Substitutions in a minibinder against pyridoxamine 5'-phosphate oxidase

Target, pyridoxamine 5'-phosphate oxidase from Mycobacteroides franklinii: MPLAPELVDFVTKHPDAAMITLRDNGTPHMARIEICVVDGRLRATGAPNLVRTRNLRRDPRCSLFVFGPHPFWLGLETEATITEGDVGQDLIQLLRARHGTGPAGTVLAHDDKLGHDRPYPEAEYVTHARVNQLLIYDFGVLKAYGNYVPA

Starting binder: MPTPAERVEAHRNDPGGAEEILEAFLEMLELAGDTDLDDPDAVESGLRDFLFGQLDGFAPEVVAAVRARGEEYIAEQRRRERQ

Here is the predicted structure of the unmutated complex.
């Protein structure tokens, strides 16, 4: 099912979300995530050994709460699938969709020390992704609700 | 009280601070709440990510010392968990 245009617009403007997965005992785990829409797919980056990733391997149910400026917000109930392996091309595409295109030969990614995006050499980022087995979450949206459609 | 990030920054040019940087890194992982610190594979992945971008602009000998100390920590953790 294609994502509704207003959902795509809201996520594109407001990529920061809370990601909720289910622990083994059924209680929620929460973490911050940046999401984007690439080729009609709601996606985010991840890593194999994170708590959220282990939770998703056991139980693919994943809720996202997307923060807009008050009073706007978007709740998403999803079923997440994990794309792994040689994801370098997919990661570059995702980072460019989320952060825009940087100088030639780089990708833009958030630098926690600077509090904003900065360029990383593309080859170094791809190597880092391969070594750390970075992966992609694909969020299949089952329900969407909230206050995310402007008047 | 200095945050873990402030403790890391304090040793930007001080390779003798590698142990403090490693301690701060492990506290950052704990505070993030998304890493099982008892899993050495998870700690190793976190360390690689930390060394990739969090020590940009630090003296190379500091980065090398942190890498070496972190790898030793992970190796010791692996040995303990196999017993």
């Amino acid at each position: 099912m294609p994502l509704a245009p207003e959902l795509v617009d809201f996520v594109t403007k407001h990529p920061d979300a809370a990601m909720i997965t289910l622990r083994d005992n059924g209680t929620p785990h929460m973490a911050r995530i940046e999401i984007c829409v690439v080729d009609g797919r709601l996606r985010a980056t991840g890593a194999p050994n994170l708590v959220r990733t282990r939770n998703l391997r056991r139980d693919p149910r994943c809720s996202l709460f997307v923060f807009g400026p008050h009073p706007f917000w978007l709740g998403l109930e999803t079923e997440a699938t994990i794309t792994e392996g040689d994801v370098g091309q997919d990661l570059i595409q995702l980072l460019r969709a989320r952060h825009g295109t940087g100088p030639a030969g780089t990708v833009l990614a958030h630098d926690d020390k600077l509090g904003h995006d900065r360029p990383y050499p593309e080859a170094e980022y791809v190597t880092h992704a391969r070594v750390n087995q970075l992966l992609i979450y694909d969020f299949g949206v089952l329900k969407a609700y909230g206050n995310y459609v402007p008047a | 009280m200095p945050t873990p990030a402030e403790r890391v920054e304090a040793h930007r040019n001080d390779p003798g601070g590698a142990e403090e940087i490693l301690e701060a890194f492990l506290e950052m992982l704990e505070l993030a709440g998304d890493t099982d610190l008892d899993d050495p594979d998870a700690v190793e992945s976190g360390l690689r990510d930390f060394l990739f971008g969090q020590l940009d602009g630090f003296a190379p000998e500091v980065v090398a010392a942190v890498r070496a100390r972190g790898e030793e920590y992970i190796a010791e953790q692996r040995r303990r968990e196999r017993q």

All structures and binding effects here are model predictions, so experiments might show something different.

1. Variant F52H+L55N+F58R is predicted to be strongly affinity-lowering relative to the starting binder, which is the first template (the best design so far). The template's F52 lies against target Y120, E124, Y125 and H128, while its F58 only grazes target K113 and its L55 has no stable contact. The variant cannot be placed reliably. Losing the phenyl ring at 52 is a plausible cause, though three hydrophobic side chains turn polar at once.

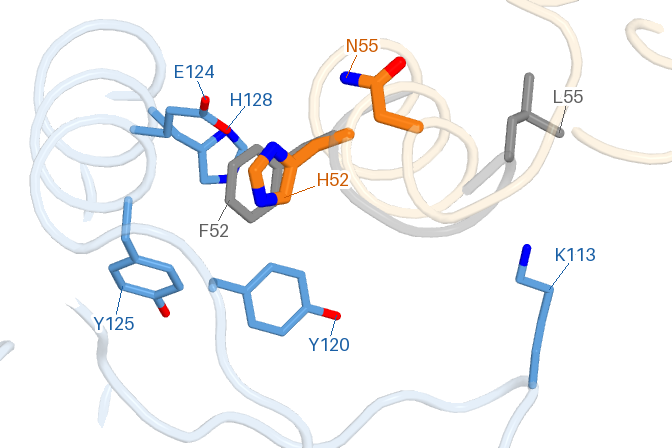
F52H and L55N overlaid on the template's pose near target K113, Y120, E124, Y125 and H128, with old side chains gray, new ones orange and target residues blue. Here and below, any dashes link polar atoms that lie close in one sampled model; the text goes by what most predictions agree on, which may be fewer bonds.

2. R12M+F58H on the target: a probable wash in the model. Methionine removes a positive charge from a binder loop near target K113 but makes no lasting contact, and binder H58 brushes that lysine as lightly as F58 does. Relieving the like-charge pairing brings no evident gain here, and the template stays.

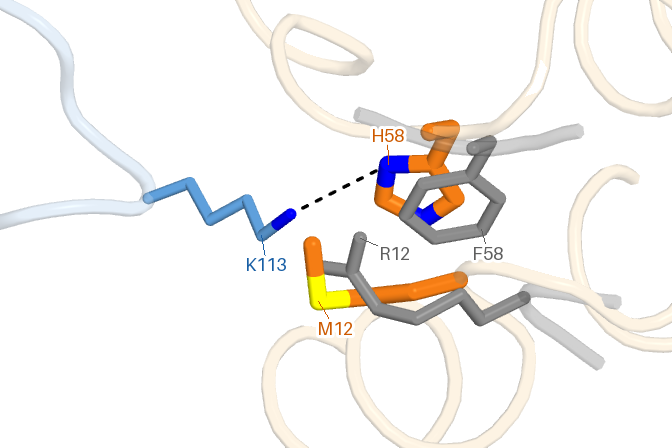
F58H and R12M beside target K113.

3. The thing to know about A42L+Q54E is that it is expected to greatly weaken the interaction with the target. Both positions are in binder helix 3, where A42 skims target N49 and R54, and Q54 has a backbone hydrogen bond with target K113. No trustworthy pose emerges. Leucine may crowd its neighbors, or glutamate may sit poorly near target D112, but the two effects cannot be separated.

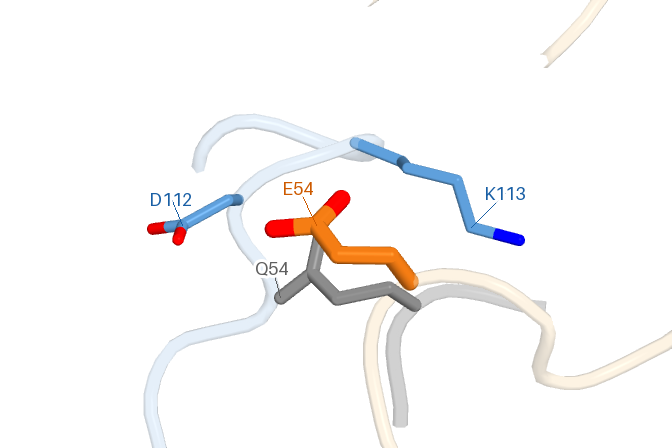
Q54E overlaid on the template's pose, with target D112 and K113.

4. The D36Q+F52Q+G53W variant is predicted to bind the target much worse. It gives up the salt bridge from binder D36 to target R54, removes the F52 ring, and puts the largest side chain where a glycine just reaches target R118 and Y120. Any of these could matter, and the variant has no dependable pose to distinguish them.

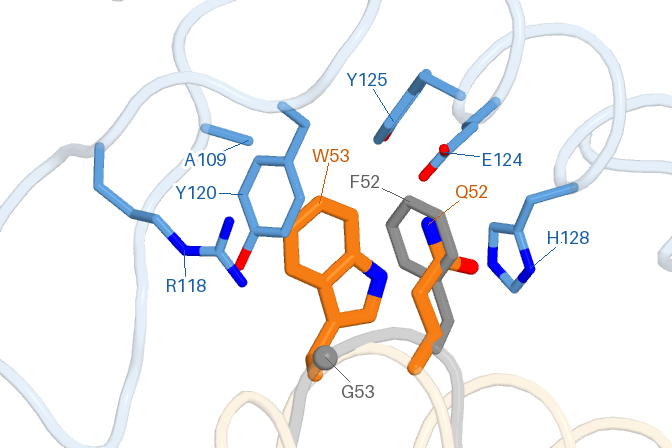
F52Q and G53W overlaid on the template's pose, with target A109, R118, Y120, E124, Y125 and H128.

5. Variant D36A+D49G is computed to be strongly affinity-lowering. The binder loses both the D36 salt bridge to target R54 and the D49 side chain that rests on and hydrogen-bonds to target H128. Glycine may also loosen helix 3. The binding mode becomes uncertain, which suggests that at least one of these aspartates matters.

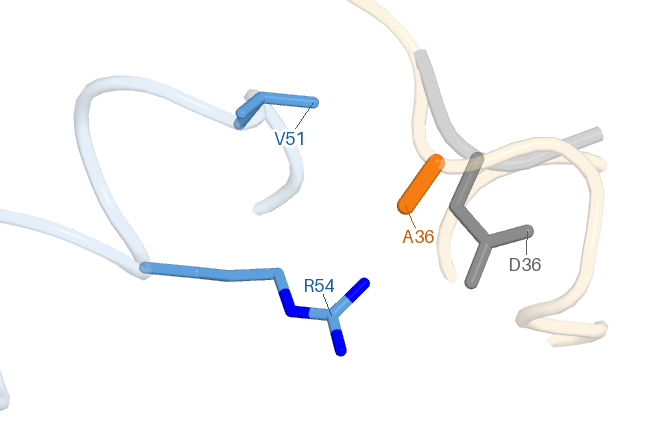
D36A beside target V51 and R54.

6. N13D+G53K on the target: a predicted improvement. Binder position 13 stays clear of the target. In helix 3, however, glycine's slight contact gives way to a lysine that lies along target Y120 and Y125 and hydrogen-bonds to Y125. A long aliphatic stem with a polar tip suits tyrosines, so K53 is the likelier contributor. Both substitutions enter the template.

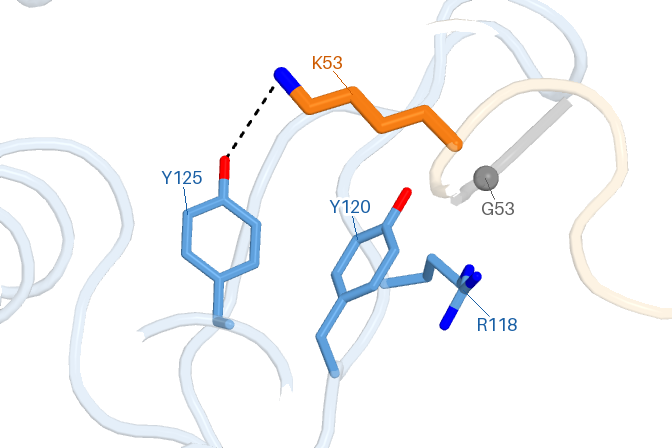
G53K with target R118, Y120 and Y125.

7. The thing to know about G17A+Q54L+D56F is that it strengthens the modelled interaction. Binder F56 trades aspartate's salt bridge with target R118 for a backbone hydrogen bond to it, and packs against target Y120 and P121. Binder L54 replaces a backbone hydrogen bond to target K113 with packing, and binder A5 and F58 also settle against that lysine. A17 remains outside the interface.

The added nonpolar contact seems to outweigh the losses, which include binder K53's packing on target Y125 and a backbone hydrogen bond between binder S45 and target N132. All three substitutions are carried forward.

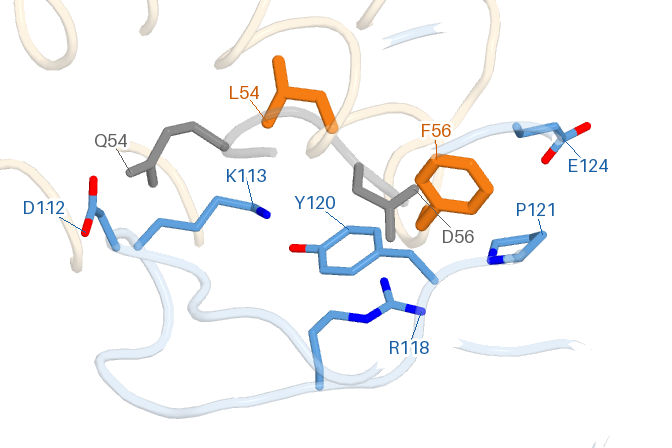
D56F and Q54L with target D112, K113, R118, Y120, P121 and E124.

8. The L54E+F56R variant is expected to bind the target about equally. Binder E54 only grazes target D112 and K113, and binder A5 and F58 let go of that lysine. In exchange, binder R56 lies against target R118 and Y120 and forms a salt bridge with target E124, while the two contacts just lost by binder S45 and K53 return. Gains and losses apparently cancel, so glutamate at 54 can be tolerated. The template is unchanged.

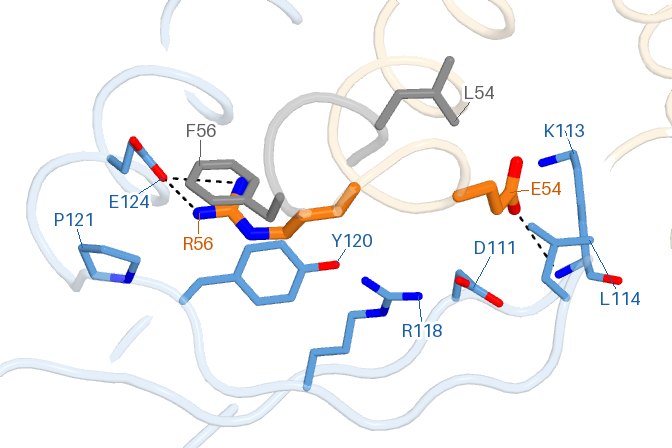
F56R and L54E with target D111, K113, L114, R118, Y120, P121 and E124.

9. Variant E9V+F58Y is predicted to be affinity-preserving. In binder helix 1, E9 rests on target K113 and L114, whereas valine here makes no stable contact. Binder Y58 gives up phenylalanine's packing on K113 and just brushes L114. These contacts look dispensable in this setting, but the variant is not adopted.

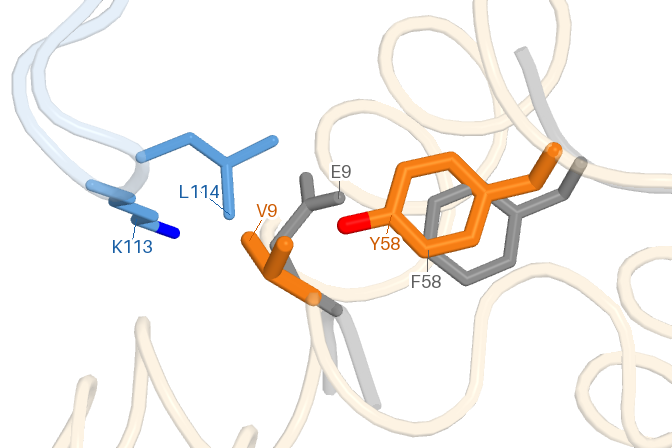
E9V and F58Y near target K113 and L114.

10. A32S+E81A on the target: a computed improvement. Neither binder position, in helices 2 and 4 respectively, touches the target consistently before or after, so the contacts offer no explanation. Both substitutions join the template.

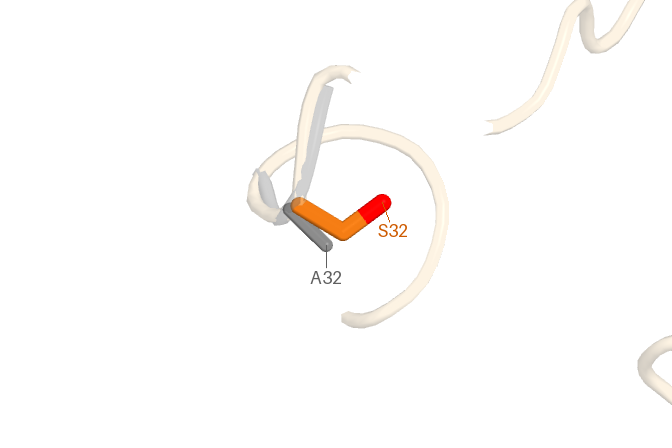
A32S, with no target residue close enough to draw.

11. The thing to know about E9V+L55Q is that it is predicted to strengthen the interaction. This time binder V9 packs against target K113, though it lacks glutamate's contact with target L114. Position 55 in helix 3 stays off the interface. Valine suits the hydrocarbon stem of a lysine, but E9V brings no gain alongside F58Y, so its benefit may depend on context or the gain may come from Q55. Both are kept.

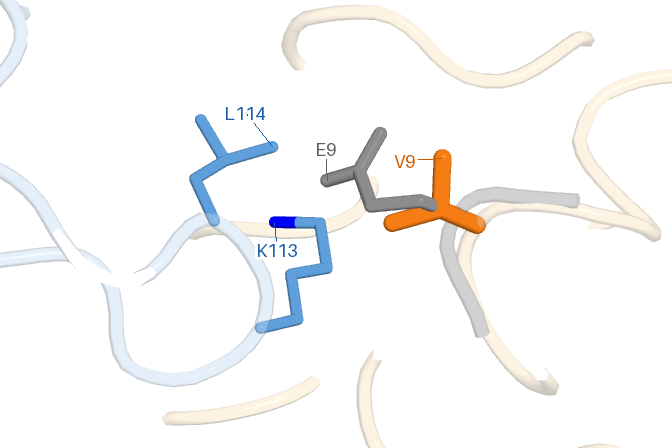
E9V beside target K113 and L114.

12. The G33E+K53R variant binds the target much worse in the model. By now the template's K53 packs against target D111 and Y120, hydrogen-bonds to the backbone of target H110, and has a backbone hydrogen bond with target K113. Arginine replaces all this with a hydrogen bond to target Y125, and binder A5, V8 and V9 leave K113.

Binder E33 keeps the loop's backbone bond to target H29 and adds a salt bridge to target R23, evidently without making up the loss. Preserving charge at 53 does not preserve the contacts.

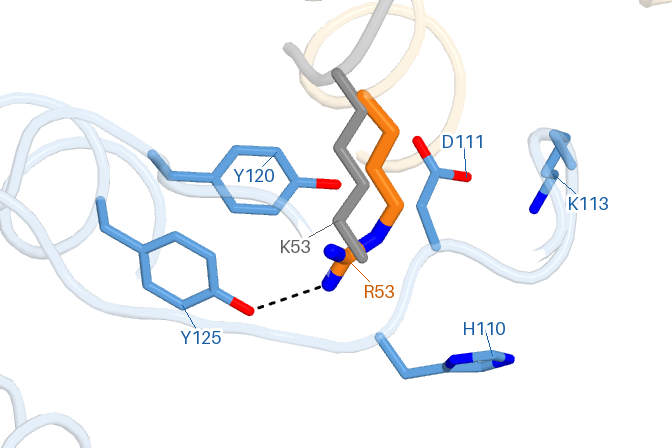
K53R with target H110, D111, K113, Y120 and Y125.

13. Variant F56R+Q77R is computed to be affinity-lowering. Binder R56 keeps the backbone bond to target R118 and the packing on Y120 and P121, but loses phenylalanine's contact with target E124 and forms no salt bridge. A backbone hydrogen bond between binder D41 and target N49 also disappears. Position 77 in helix 4 is away from the target, so the arginine at 56 is the more visible suspect, despite being tolerated alongside L54E.

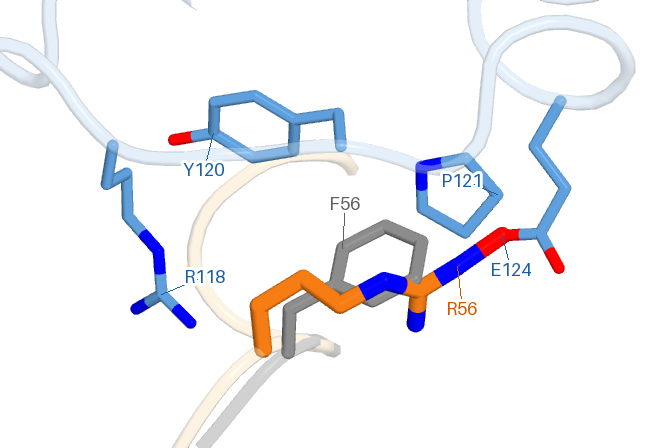
F56R with target R118, Y120, P121 and E124.

14. V8F+M28R on the target: a predicted impairment. In binder helix 2, M28 packs against target D112 and K113; arginine keeps D112 and hydrogen-bonds to its backbone, but loses K113. Binder F8 still touches that lysine and binder F50 joins it, while A5 and V9 pull away. Extra bulk and positive charge may disturb the nonpolar cluster around K113.

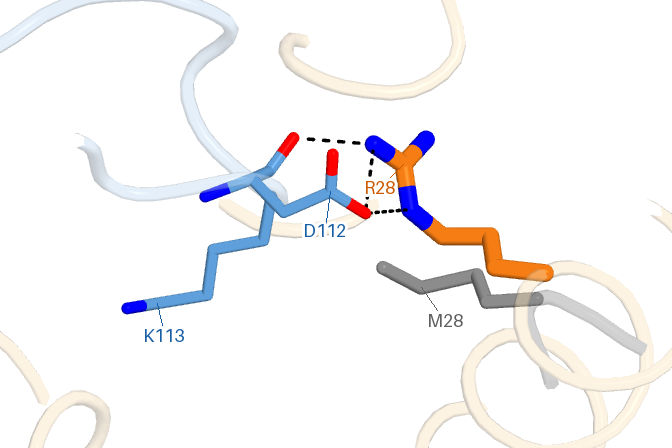
M28R beside target D112 and K113.

15. The thing to know about K53W+F56R is that it is expected to weaken the interaction. Binder W53 lies against target A109, H110 and D111 but lacks lysine's hydrogen bonds. Two salt bridges appear, from binder R56 to target E124 and from binder D49 to target K113. Yet R56 loses target P121, and binder A5, V8 and V9 all release K113. The new ion pairs seem a poor exchange for the original fit.

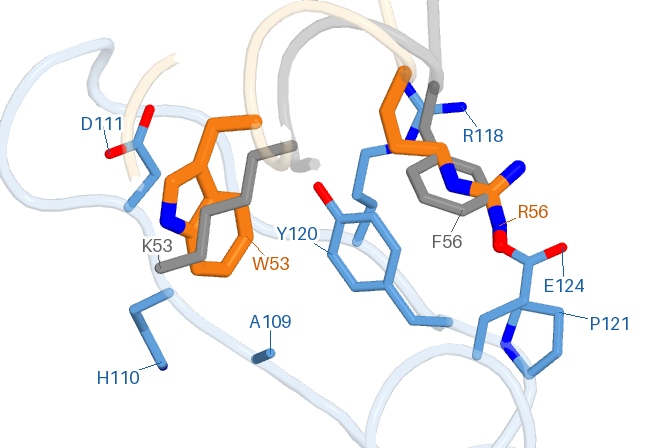
K53W and F56R with target A109, H110, D111, R118, Y120, P121 and E124.

16. The D34S+F52H+L54T variant is predicted to bind the target far worse. The template's loop residue D34 rests on target L50, hydrogen-bonds to the backbone of target V51 and R52, and forms a salt bridge with R52. Serine is too short and uncharged to do all this. Binder F52 and L54 also give way to more polar residues, and with no reliable pose the blame cannot be divided.

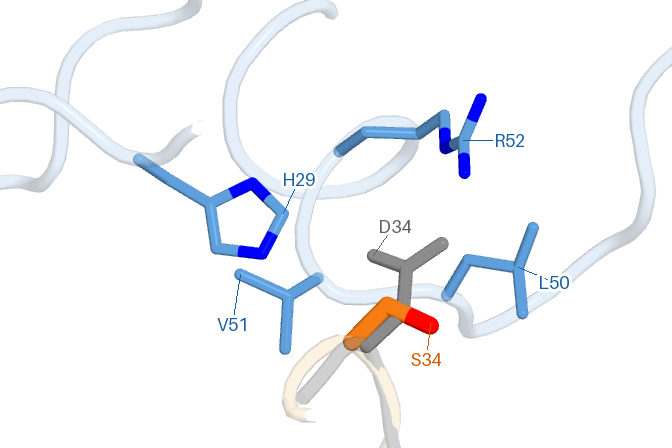
D34S overlaid on the template's pose, with target H29, L50, V51 and R52.

17. Variant V8L+F52Y is modelled as strongly affinity-lowering. Binder Y52 hydrogen-bonds to the backbone of target E124 and Y125 but no longer packs against Y125. Binder L8 loses target K113, as do A5 and V9, and binder M28 leaves target D112. A regained salt bridge from binder D36 to target R54 does not compensate. The added hydroxyl or the larger leucine may shift the binder, despite both changes looking conservative.

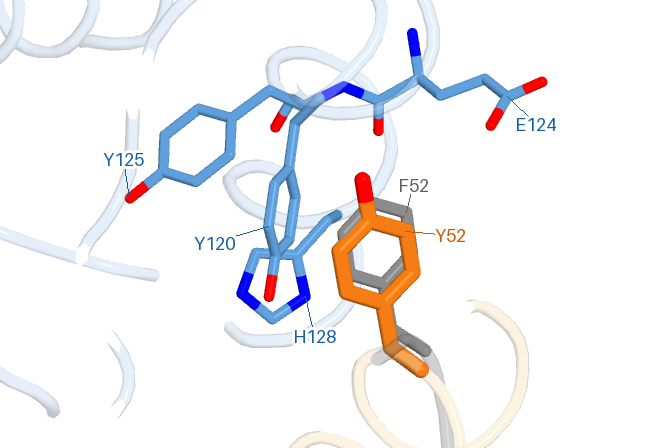
F52Y with target Y120, E124, Y125 and H128.

18. D34W+T35L on the target: a large computed impairment. Tryptophan cannot reproduce the carboxylate interactions of binder D34 with target V51 and R52, and leucine adds bulk where binder T35 just skims target L50 and V51. The model cannot settle on a pose. As with D34S, losing the aspartate is the likely cause, although neither substitution is tested alone.

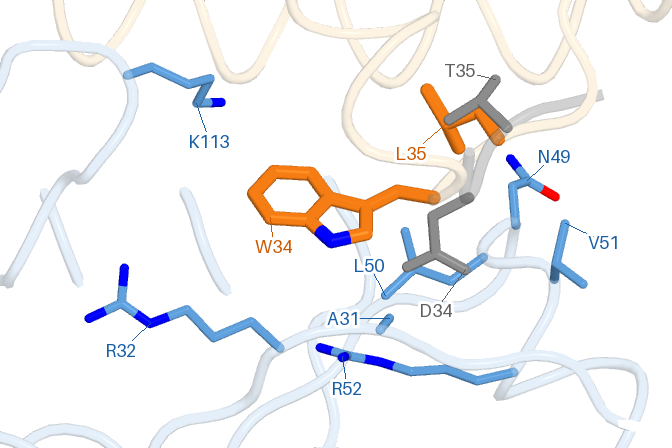
D34W and T35L with target A31, R32, N49, L50, V51, R52 and K113.

19. The thing to know about L54Y+A81R is that it is predicted to weaken the interaction greatly. Binder Y54 still packs against target K113, but binder A5 and V8 lose that lysine and M28 loses target D112, while F56 gains packing on target R118. The larger ring may wedge the cluster apart. Binder R81 makes no stable contact, though an indirect effect remains possible.

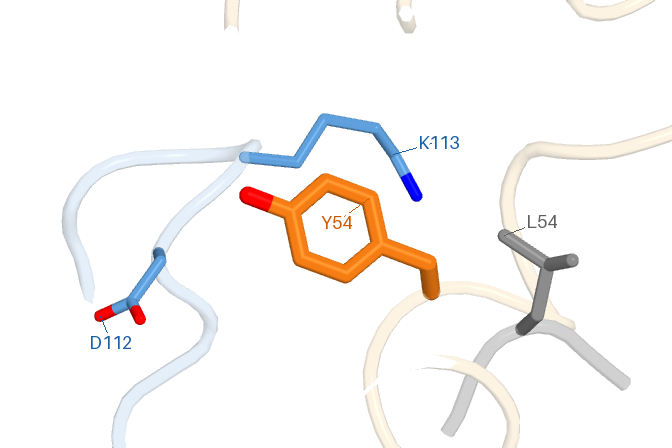
L54Y beside target D112 and K113.

The best design overall is variant 11, which is predicted to bind far better than the starting binder and has a confidently modelled interface. It carries E9V+N13D+G17A+A32S+G53K+Q54L+L55Q+D56F+E81A.

Final binder: MPTPAERVVAHRDDPGAAEEILEAFLEMLELSGDTDLDDPDAVESGLRDFLFKLQFGFAPEVVAAVRARGEEYIAEQRRRARQ

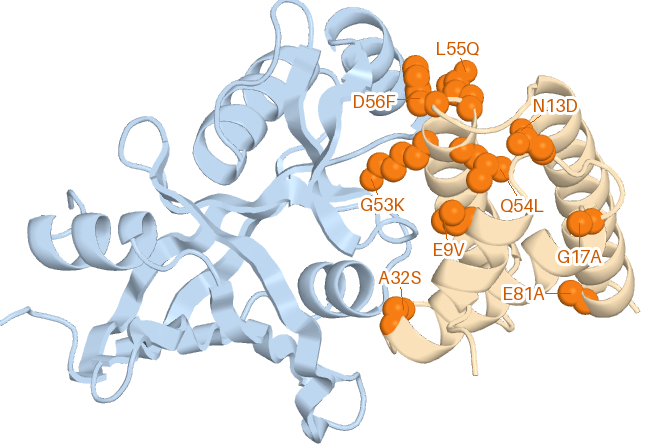
The final complex, with the target pale blue, the binder pale orange and side chains that differ from the start shown as orange spheres.

The predictions favor a binder that holds three parts of this target, with the caution that every variant changes several positions together. At target L50, V51 and R52, they favor a loop aspartate at binder 34, which engages both backbone and arginine. Nearby, binder G33 hydrogen-bonds to target H29, binder D39 pairs with target R54, and binder D41 and S45 hydrogen-bond to target N49.

On the target surface formed by Y120, P121, E124, Y125 and H128, they favor phenylalanines at binder 52 and 56, with binder D49 bonding to H128. Every variant that replaces F52 is predicted to be far worse, and none with arginine at 56 improves on its template.

At the target's H110 to K113 stretch, they favor lysine at binder 53 for its reach and hydrogen bonds, and a nonpolar collar of binder A5, V8, V9, M28, L54 and F58 around K113. The changes to avoid are replacing D34 or F52, putting arginine or tryptophan at 53, and enlarging 8, 28 or 54. In these models, an extra salt bridge or hydrogen bond does not yield a better design when the packing around target K113 is lost.